A helical minibinder against a Streptomyces SUKH-3 domain protein

The target, a SUKH-3 domain containing protein from Streptomyces: MTVTTRPRGEVERWLVRNGWEPGRDVSERVAEFIECAEDWAKREGFPAPVFDAARDFLRSYGLLELKAEKHPGRSLEINPAGGHESDYESIAELTEELGVRLFRVGFDMPEWGRILMDEAGRFYYLHWSGSYVLGNDVYEALGNWLVNNLEELD

The starting binder, 67 residues long: GGPSLITLKAAEERKQRKRARNLKKFLRQTHKDSPEEFRRQLVRMRPESKKDPDLWAVYEELYKEFS

Predicted structure:
Amino acid sequence: MTVTTRPRGEVERWLVRNGWEPGRDVSERVAEFIECAEDWAKREGFPAPVFDAARDFLRSYGLLELKAEKHPGRSLEINPAGGHESDYESIAELTEELGVRLFRVGFDMPEWGRILMDEAGRFYYLHWSGSYVLGNDVYEALGNWLVNNLEELD
Amino acid sequence: GGPSLITLKAAEERKQRKRARNLKKFLRQTHKDSPEEFRRQLVRMRPESKKDPDLWAVYEELYKEFS
């Protein structure tokens, strides 16, 4: 059984309904959250400096709360400073497994999955049940999140 | 050929035990941050936890410890 990726226009309309717009720039607002996340990771012993791809993503999409309209209570918060302290060890473990740098850009509710990005702009979903590929760019990742289309990493 | 049936069973069991350890770690961290959120997560997790003996053991342990 195969779940197809959502059309880009559908994802974009959903983003707009949740406060996104073309040219959105929250780099000033998100900067302190990025700094907070970097400081927290460092204090936990798992330094994770932000990189260009993650900074660019957060500039446009940062601090949005994206609601799954067909599933009340299901939402994705694009906030690098949110989540649990223990997340940084789990992310570092996945970084070692994948051989790429990862930066947490958000989390979802009620699952508490961690939305991670690598330097190539690929997205991953880290959950207690496993680690998953979410998408190779923003629209693919968000579209897959909306329909719960996750490919588990082995 | 591929791995033997015994080897595949052992690998799957190891993966399931890892998930159980990660679930316990997640639920303990959730309780540390918010006992109310922990209770909501336990309620959400109960049906799925019942499907797997390793997950059920985690559910029962934490329910007993924090209820």
């Amino acid at each position: 059984m195969t779940v197809t990726t959502r059309p880009r226009g559908e994802v974009e309309r959903w983003l707009v309904r949740n406060g996104w717009e073309p040219g959105r720039d929250v780099s000033e607002r998100v900067a302190e959250f990025i700094e907070c996340a970097e400081d927290w990771a460092k204090r936990e012993g798992f330094p994770a400096p932000v990189f260009d791809a993650a900074r660019d993503f957060l500039r446009s999409y940062g601090l949005l709360e994206l609601k799954a309209e067909k599933h009340p209570g299901r939402s994705l918060e694009i906030n690098p400073a949110g989540g649990h302290e223990s997340d940084y060890e789990s992310i570092a473990e996945l970084t070692e497994e994948l051989g790429v740098r990862l930066f947490r850009v958000g989390f979802d509710m009620p699952e508490w999955g961690r939305i991670l990005m690598d330097e190539a702009g690929r997205f991953y979903y880290l959950h207690w049940s496993g680690s998953y590929v979410l998408g190779n760019d923003v629209y693919e990742a968000l579209g897959n999140w909306l329909v719960n289309n996750l490919e588990e990493l082995d | 050929g591929g791995p033997s049936l015994i080897t595949l069973k052992a690998a799957e069991e190891r993966k399931q035990r890892k998930r159980a350890r990660n679930l316990k770690k997640f639920l303990r961290q959730t309780h540390k941050d918010s006992p109310e959120e922990f209770r909501r997560q336990l309620v959400r997790m109960r049906p799925e936890s019942k499907k797997d003996p390793d997950l059920w053991a985690v559910y029962e342990e934490l329910y007993k410890e924090f209820s």

The binder began with an N-terminal loop and three helices. Its Asn22, Leu23, Phe26, Met45 and Leu55 gathered around Trp128, an aromatic residue in a target loop. Binder Phe26 also reached the target's His84 and Trp112, while binder Lys15 and Arg44 formed salt bridges with target Glu152 and Glu111, respectively.

All structures and binding outcomes here were predicted by computer, not measured. Each design was made from, and compared with, the best one so far, called the template. Substitutions always refer to the binder.

1. The first design changed asparagine 22 to tyrosine and threonine 30 to methionine in helix 1, and glutamine 41 to methionine in helix 2. Asn22 had rested on target Trp128, Thr30 had grazed His84, and Gln41 had hydrogen-bonded to the backbone of Pro110. The calculation strongly disfavored the design and gave no reliable complex. Added bulk may have crowded the interface, but no single substitution could be blamed.

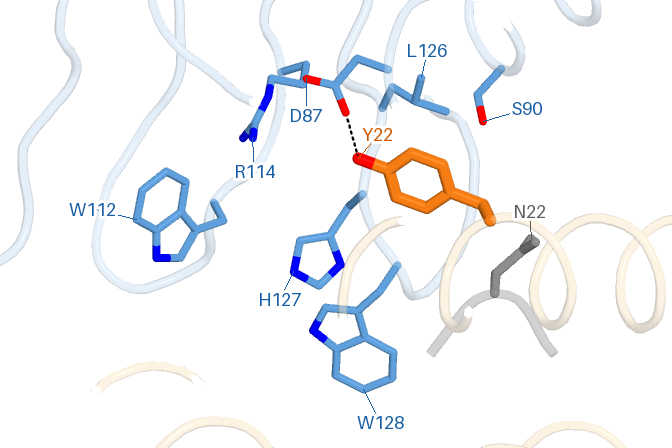
Asparagine 22 to tyrosine near target Ser90, Trp112 and Trp128, with the old side chain gray, the new one orange and target residues blue. In every panel, a dashed line is a polar contact in that particular model; the text follows the consensus of the predictions, so the two can differ.

2. Glutamine 29 to threonine, glutamate 37 to phenylalanine and leucine 55 to tryptophan altered one residue in each helix. Gln29 had lain against target His84 and Ser86, Glu37 had hydrogen-bonded to Trp112, and Leu55 had met Trp128. Predicted affinity fell sharply. The binder's placement became uncertain, possibly because the new aromatic rings lacked room.

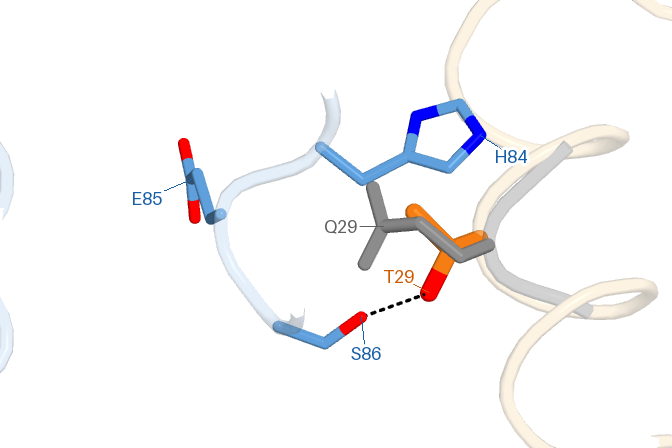
Glutamine 29 to threonine beside target His84, Glu85 and Ser86.

3. Three charged residues were replaced: lysine 25 to tyrosine, aspartate 33 to tyrosine and arginine 44 to methionine. Lys25 had brushed target Glu89 and Ser90, Asp33 had brushed His84, and Arg44 had lain on Pro110 while pairing with Glu111. This design ranked far lower, with no dependable binding geometry. Removing positive charges near target glutamates was one plausible cause.

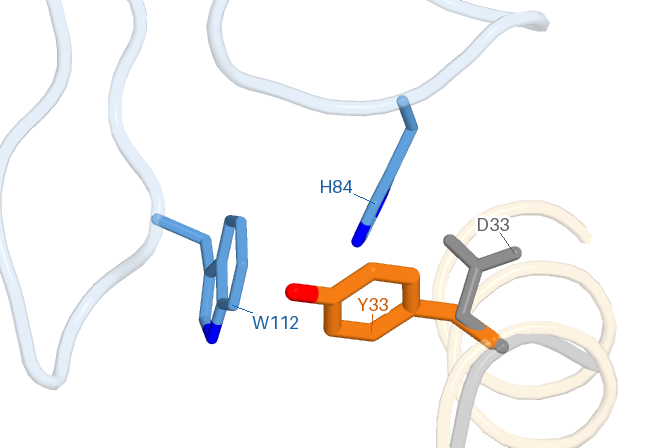
Aspartate 33 to tyrosine near target His84 and Trp112, with the variant laid onto the earlier design's pose.

4. Methionine 45 to valine shortened a helix 2 side chain that touched target Trp128. Predicted affinity rose, and this design became the template. Valine kept the tryptophan contact, and binder Arg21 gained a salt bridge with target Glu93. A compact, less flexible hydrophobic group may have let the helices settle better around the ring.

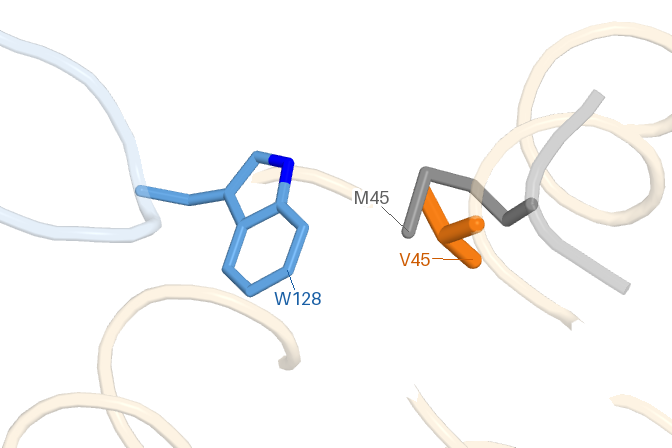
Methionine 45 to valine beside target Trp128.

5. Helix 1 received leucine 23 to valine, lysine 25 to asparagine and phenylalanine 26 to arginine. In the template, Leu23 contacted target Trp128, Lys25 paired with Glu89, and Phe26 spanned His84, Trp112 and Trp128. The design was heavily disfavored by the calculation, which could not place it with confidence. Putting a charge where a ring had joined the target's aromatics was a likely cost, although the other substitutions could have contributed.

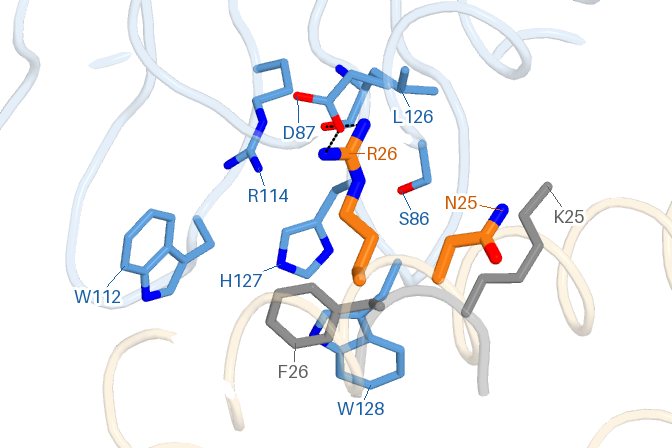
Phenylalanine 26 to arginine and lysine 25 to asparagine near target Ser86, Asp87, Trp112 and Trp128.

6. Isoleucine 6 to phenylalanine enlarged a residue of the N-terminal loop that had no lasting contact with the target. The ranking was essentially unchanged, and the template was kept. The ring found no partner either.

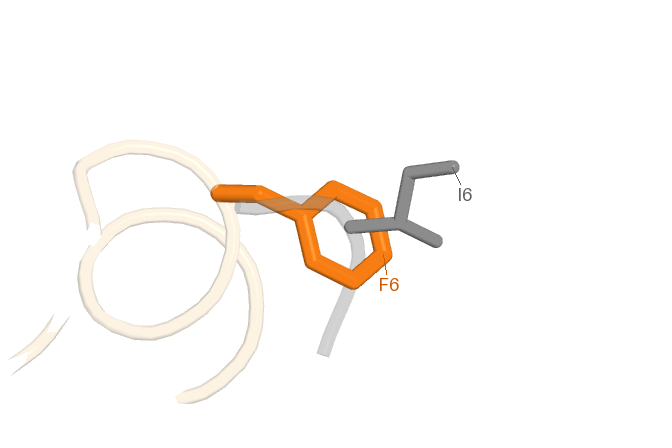
Isoleucine 6 to phenylalanine, with no target residue close enough to draw.

7. Valine 45 to proline replaced the helix 2 residue lying against target Trp128. Predicted affinity dropped steeply, and no credible complex emerged. Proline lacks the amide hydrogen needed for helical hydrogen bonding, so it probably distorted the helix beside the tryptophan.

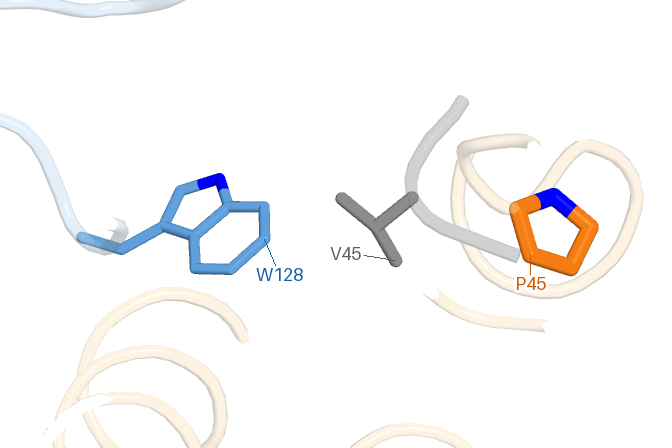
Valine 45 to proline beside target Trp128.

8. Leucine 5 to isoleucine exchanged isomers at a loop position that did not steadily touch the target. Predicted affinity held level, and the substitution was not retained. Isoleucine likewise made no persistent contact.

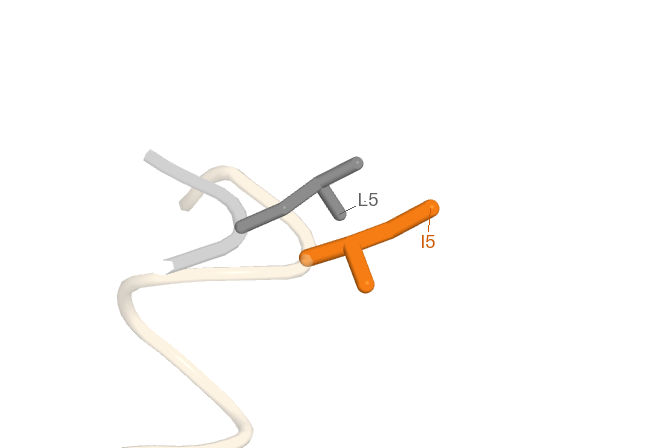
Leucine 5 to isoleucine, with no target residue within drawing range.

9. Asparagine 22 to aspartate and phenylalanine 26 to tyrosine accompanied glutamine 41 to serine. The first two had contacted target Trp128, Phe26 also touching His84 and Trp112, while Gln41 had bonded to the Pro110 backbone. The design ranked alongside the template, which stayed. Asp22 remained on Trp128 and Tyr26 on both tryptophans, but Ser41 lost contact. New hydrogen bonds from binder Lys25, Asp33 and Arg44 to target Ser90, His84 and the Pro110 backbone, respectively, may have compensated.

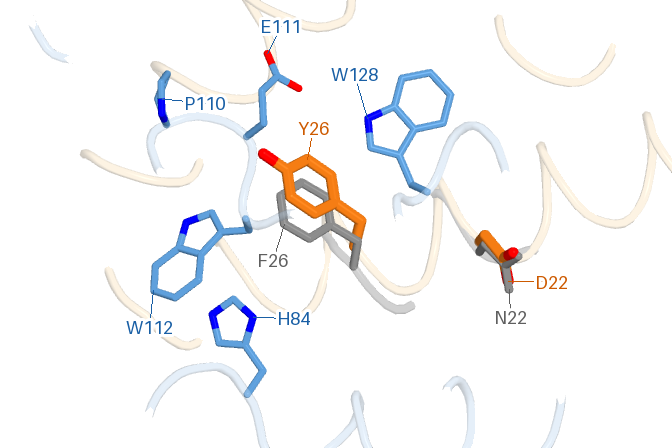
Phenylalanine 26 to tyrosine and asparagine 22 to aspartate near target His84, Trp112 and Trp128.

10. Leucine 5 to isoleucine was combined with valine 43 to alanine and serine 49 to leucine, both in helix 2. None of the original residues had held a steady target contact. The calculation favored this design, and all three substitutions passed into the new template. Leu49 now lay on target Trp128, while Ala43 remained out of contact. The binder's loop also docked: Ile5 met target Arg74 and Asn148 and made backbone hydrogen bonds to Glu111 and Asn148, Ser4 bonded to Glu111, and Ile6 touched Glu111 and His127. Binder Arg21 and Glu37 lost their links to target Glu93 and Trp112. Since Ile5 alone had changed little, fuller burial of Trp128 was an attractive explanation, though this design could not separate the effects.

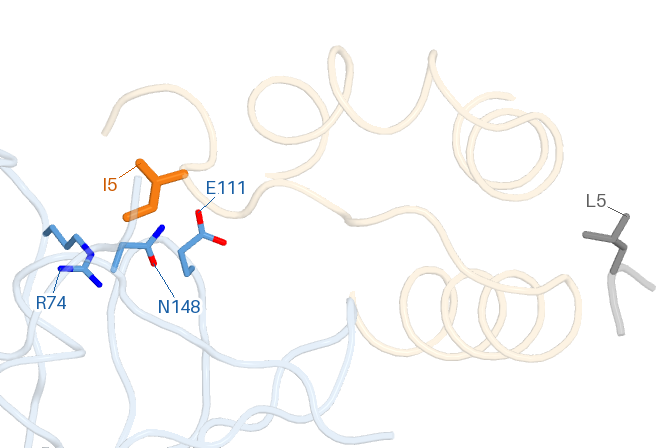
Leucine 5 to isoleucine near target Arg74, Glu111 and Asn148, with the old binder laid onto the new pose.

11. Leucine 49 to glutamine put a polar amide in place of a hydrocarbon side chain touching target Trp128. The design ranked much lower. Gln49 only skimmed the ring, and binder Ser4 and Ile5 lost their hold on target Glu111 and Arg74. Binder Gln29 and Glu37 regained contacts with target Ser86 and Trp112, to no net benefit. This isolated substitution suggested that position 49 needed a hydrophobic side chain against the tryptophan.

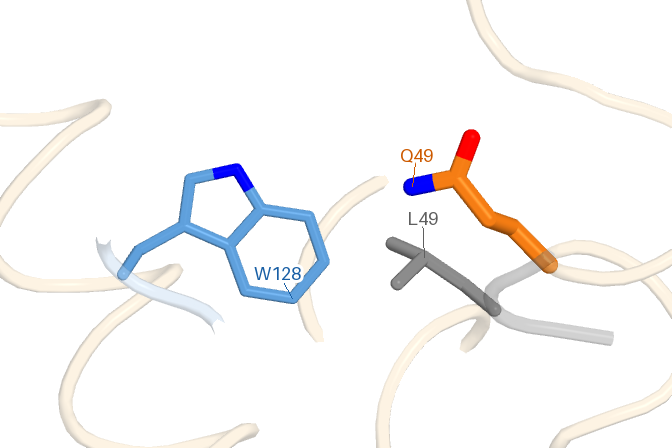
Leucine 49 to glutamine beside target Trp128.

12. Glycine 2 to proline stiffened the tip of the loop, which had no stable target partner. The calculation was indifferent, so the template stood. Pro2 also stayed free, although binder Ile5 added a contact with target Glu111.

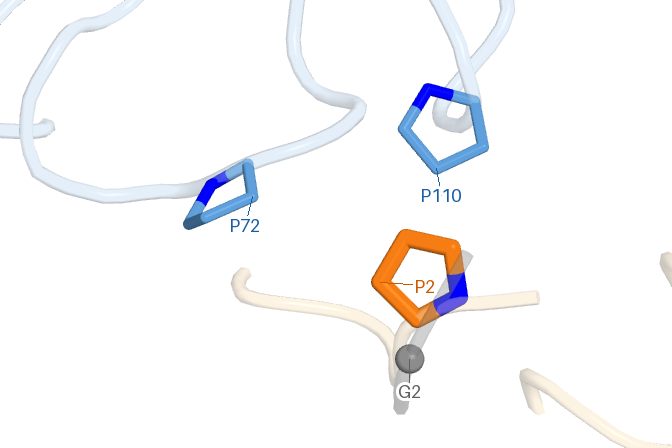
Glycine 2 to proline near target Pro72 and Pro110.

13. Arginine 17 to lysine altered a helix 1 position outside the interface. Predicted affinity was about the same, and the template remained. Lysine preserved the charge and was equally unengaged.

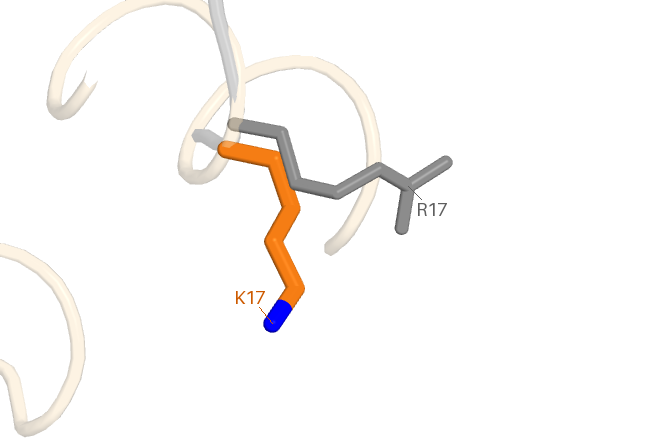
Arginine 17 to lysine, with no target residue near enough to show.

14. Glycine 2 to proline was joined by arginine 14 to serine in helix 1 and arginine 46 to glutamate in helix 2, all at positions without steady target contact. The design ranked level with the template and was set aside. The new residues stayed out of the interface, and binder Ile5 again touched target Glu111. Charge at these positions seemed to matter little, even against an acidic site.

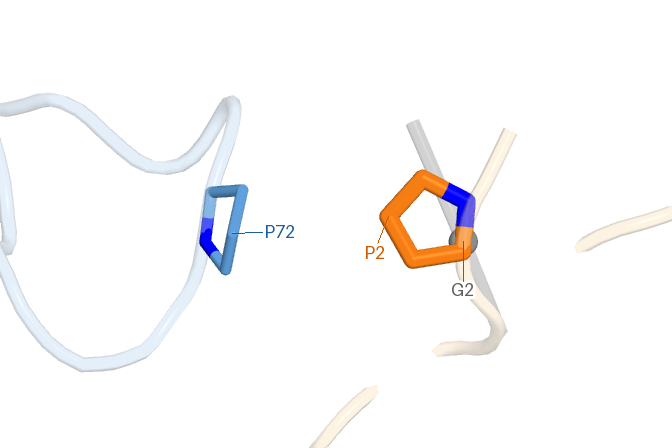
Glycine 2 to proline near target Pro72.

15. Isoleucine 6 to methionine came with aspartate 33 to asparagine and glutamate 37 to aspartate. Ile6 had touched target Glu111 and His127, Asp33 had hydrogen-bonded to His84, and Glu37 had grazed Met109 and Trp112. Predicted affinity scarcely moved, leaving the template in place. Met6 disengaged and Asn33 barely reached His84, while Asp37 bonded to Trp112. Binder Ser4 and Ile5 also lost contacts with target Glu111 and Arg74, suggesting that these loop interactions were expendable or readily offset.

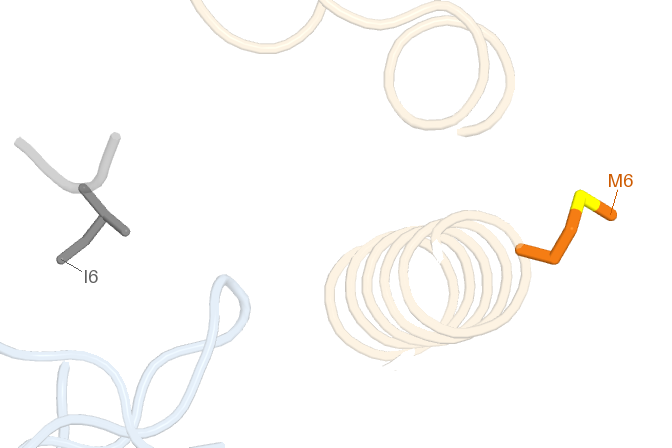
Isoleucine 6 to methionine, with the old binder laid onto the new pose and no target residue close enough to draw.

16. This design carried isoleucine 5 to threonine, asparagine 22 to tyrosine and leucine 23 to methionine. Ile5 had engaged target Arg74, Glu111 and Asn148, and the other two had flanked Trp128. It was strongly disfavored by the calculation. Thr5 detached, and binder Ser4 and Ile6 lost contacts too. Tyr22 and Met23 still touched Trp128, the tyrosine also reaching target Ser90 and hydrogen-bonding to Glu93. Both designs containing Tyr22 had ranked far lower, hinting at excess bulk, but neither tested it alone.

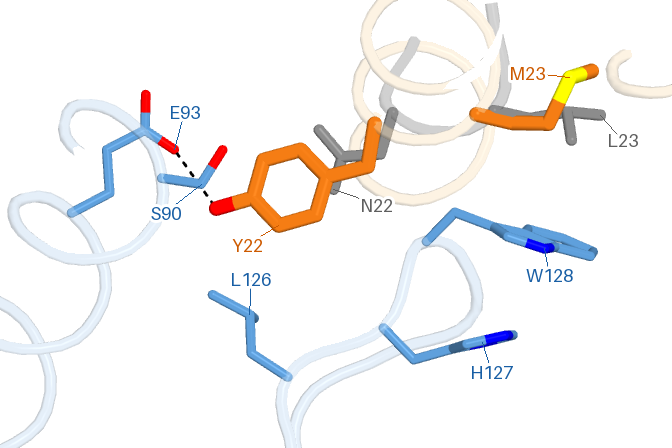
Asparagine 22 to tyrosine and leucine 23 to methionine near target Ser90, Glu93 and Trp128.

17. Arginine 19 to phenylalanine replaced a helix 1 residue that lay on target Ser129, hydrogen-bonded to its backbone and formed a salt bridge with Glu152. Predicted affinity fell markedly. Phe19 contacted Trp128 and Ser129 but could supply neither polar interaction, and binder Ile5 lost its backbone bonds to the target. Extra aromatic contact apparently could not replace a well-matched positive charge.

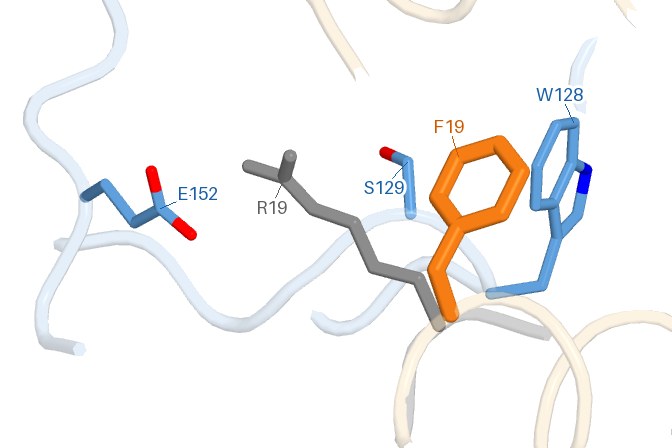
Arginine 19 to phenylalanine among target Trp128, Ser129 and Glu152.

18. Asparagine 22 to valine was combined with arginine 44 to leucine and valine 45 to tryptophan. Asn22 and Val45 had touched target Trp128, and Arg44 had contacted Pro110 and paired with Glu111. The design ranked lower. Val22 stayed on Trp128, Leu44 kept Pro110 without the salt bridge, and Trp45 spread across Glu111, His127 and Trp128. Binder Ser4 and Ile5 lost contacts. Either the missing charge or the large ring could have been responsible.

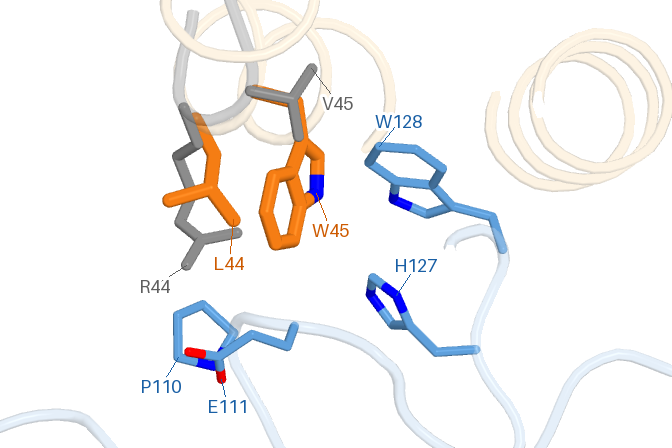
Valine 45 to tryptophan and arginine 44 to leucine near target Pro110, Glu111, His127 and Trp128.

19. Isoleucine 6 to alanine, aspartate 33 to isoleucine and valine 45 to isoleucine were made together. The old residues had contacted, in turn, target Glu111 and His127, His84, and Trp128. The calculation showed no real preference, and the template was retained. Ala6 disengaged, the loop loosened and Ile45 only grazed Trp128, but Ile33 settled against His84 and Trp112. New links from binder Arg19, Arg21 and Thr30 to target Trp128, Glu93 and His84, respectively, may have balanced the losses.

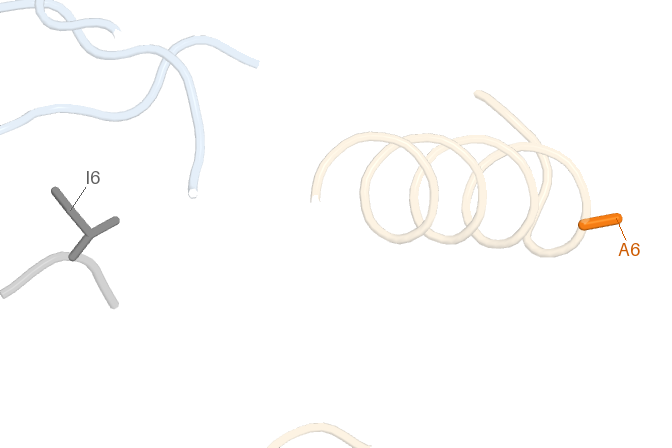
Isoleucine 6 to alanine, with the old binder laid onto the new pose and no target residue in drawing range.

Design 10 was the best overall. It carried leucine 5 to isoleucine, valine 43 to alanine, methionine 45 to valine and serine 49 to leucine, and it ranked far higher than the starting binder, with a confidently predicted interface.

Its sequence: GGPSIITLKAAEERKQRKRARNLKKFLRQTHKDSPEEFRRQLARVRPELKKDPDLWAVYEELYKEFS

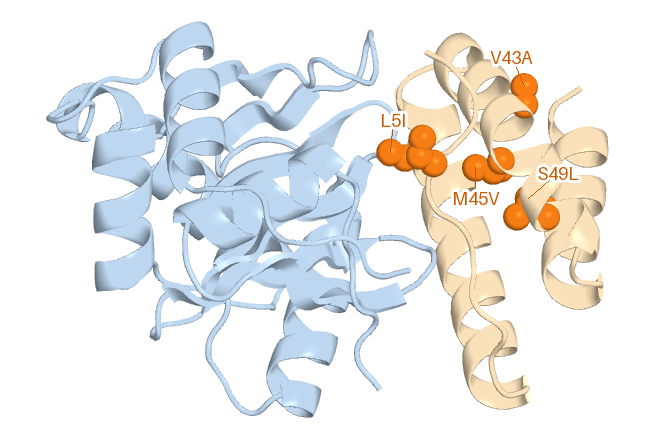
The final complex, with the target pale blue, the binder pale orange and side chains differing from the start as orange spheres.

The predictions favored a close, largely hydrophobic enclosure of target Trp128, built from binder Leu8, Asn22, Leu23, Phe26, Val45, Leu49 and Leu55. The clearest preferences were for compact valine at 45 and leucine at 49. An aromatic ring at 26 linked the target's two tryptophans, and tyrosine there was tolerated in combination.

Around this core, the modelled interface matched positive side chains to target glutamates. Binder Arg19, paired with target Glu152 and the Ser129 backbone, had the strongest support. Binder Lys18, Lys25, Lys32 and Arg44 met target Glu97, Glu89, Glu85 and Glu111, respectively, but were never tested singly. The docked loop was less decisive, and positions 2, 6, 14, 17 and 46 accepted the changes tried.

The calculations argued against proline at 45, a polar residue at 49 and phenylalanine in place of Arg19. On weaker evidence from combined substitutions, they also discouraged a charge at 26, loss of the charge at 44, and large rings at 22, 45 or 55. What they favored was a snug fit around Trp128 with the neighboring charge pairs intact.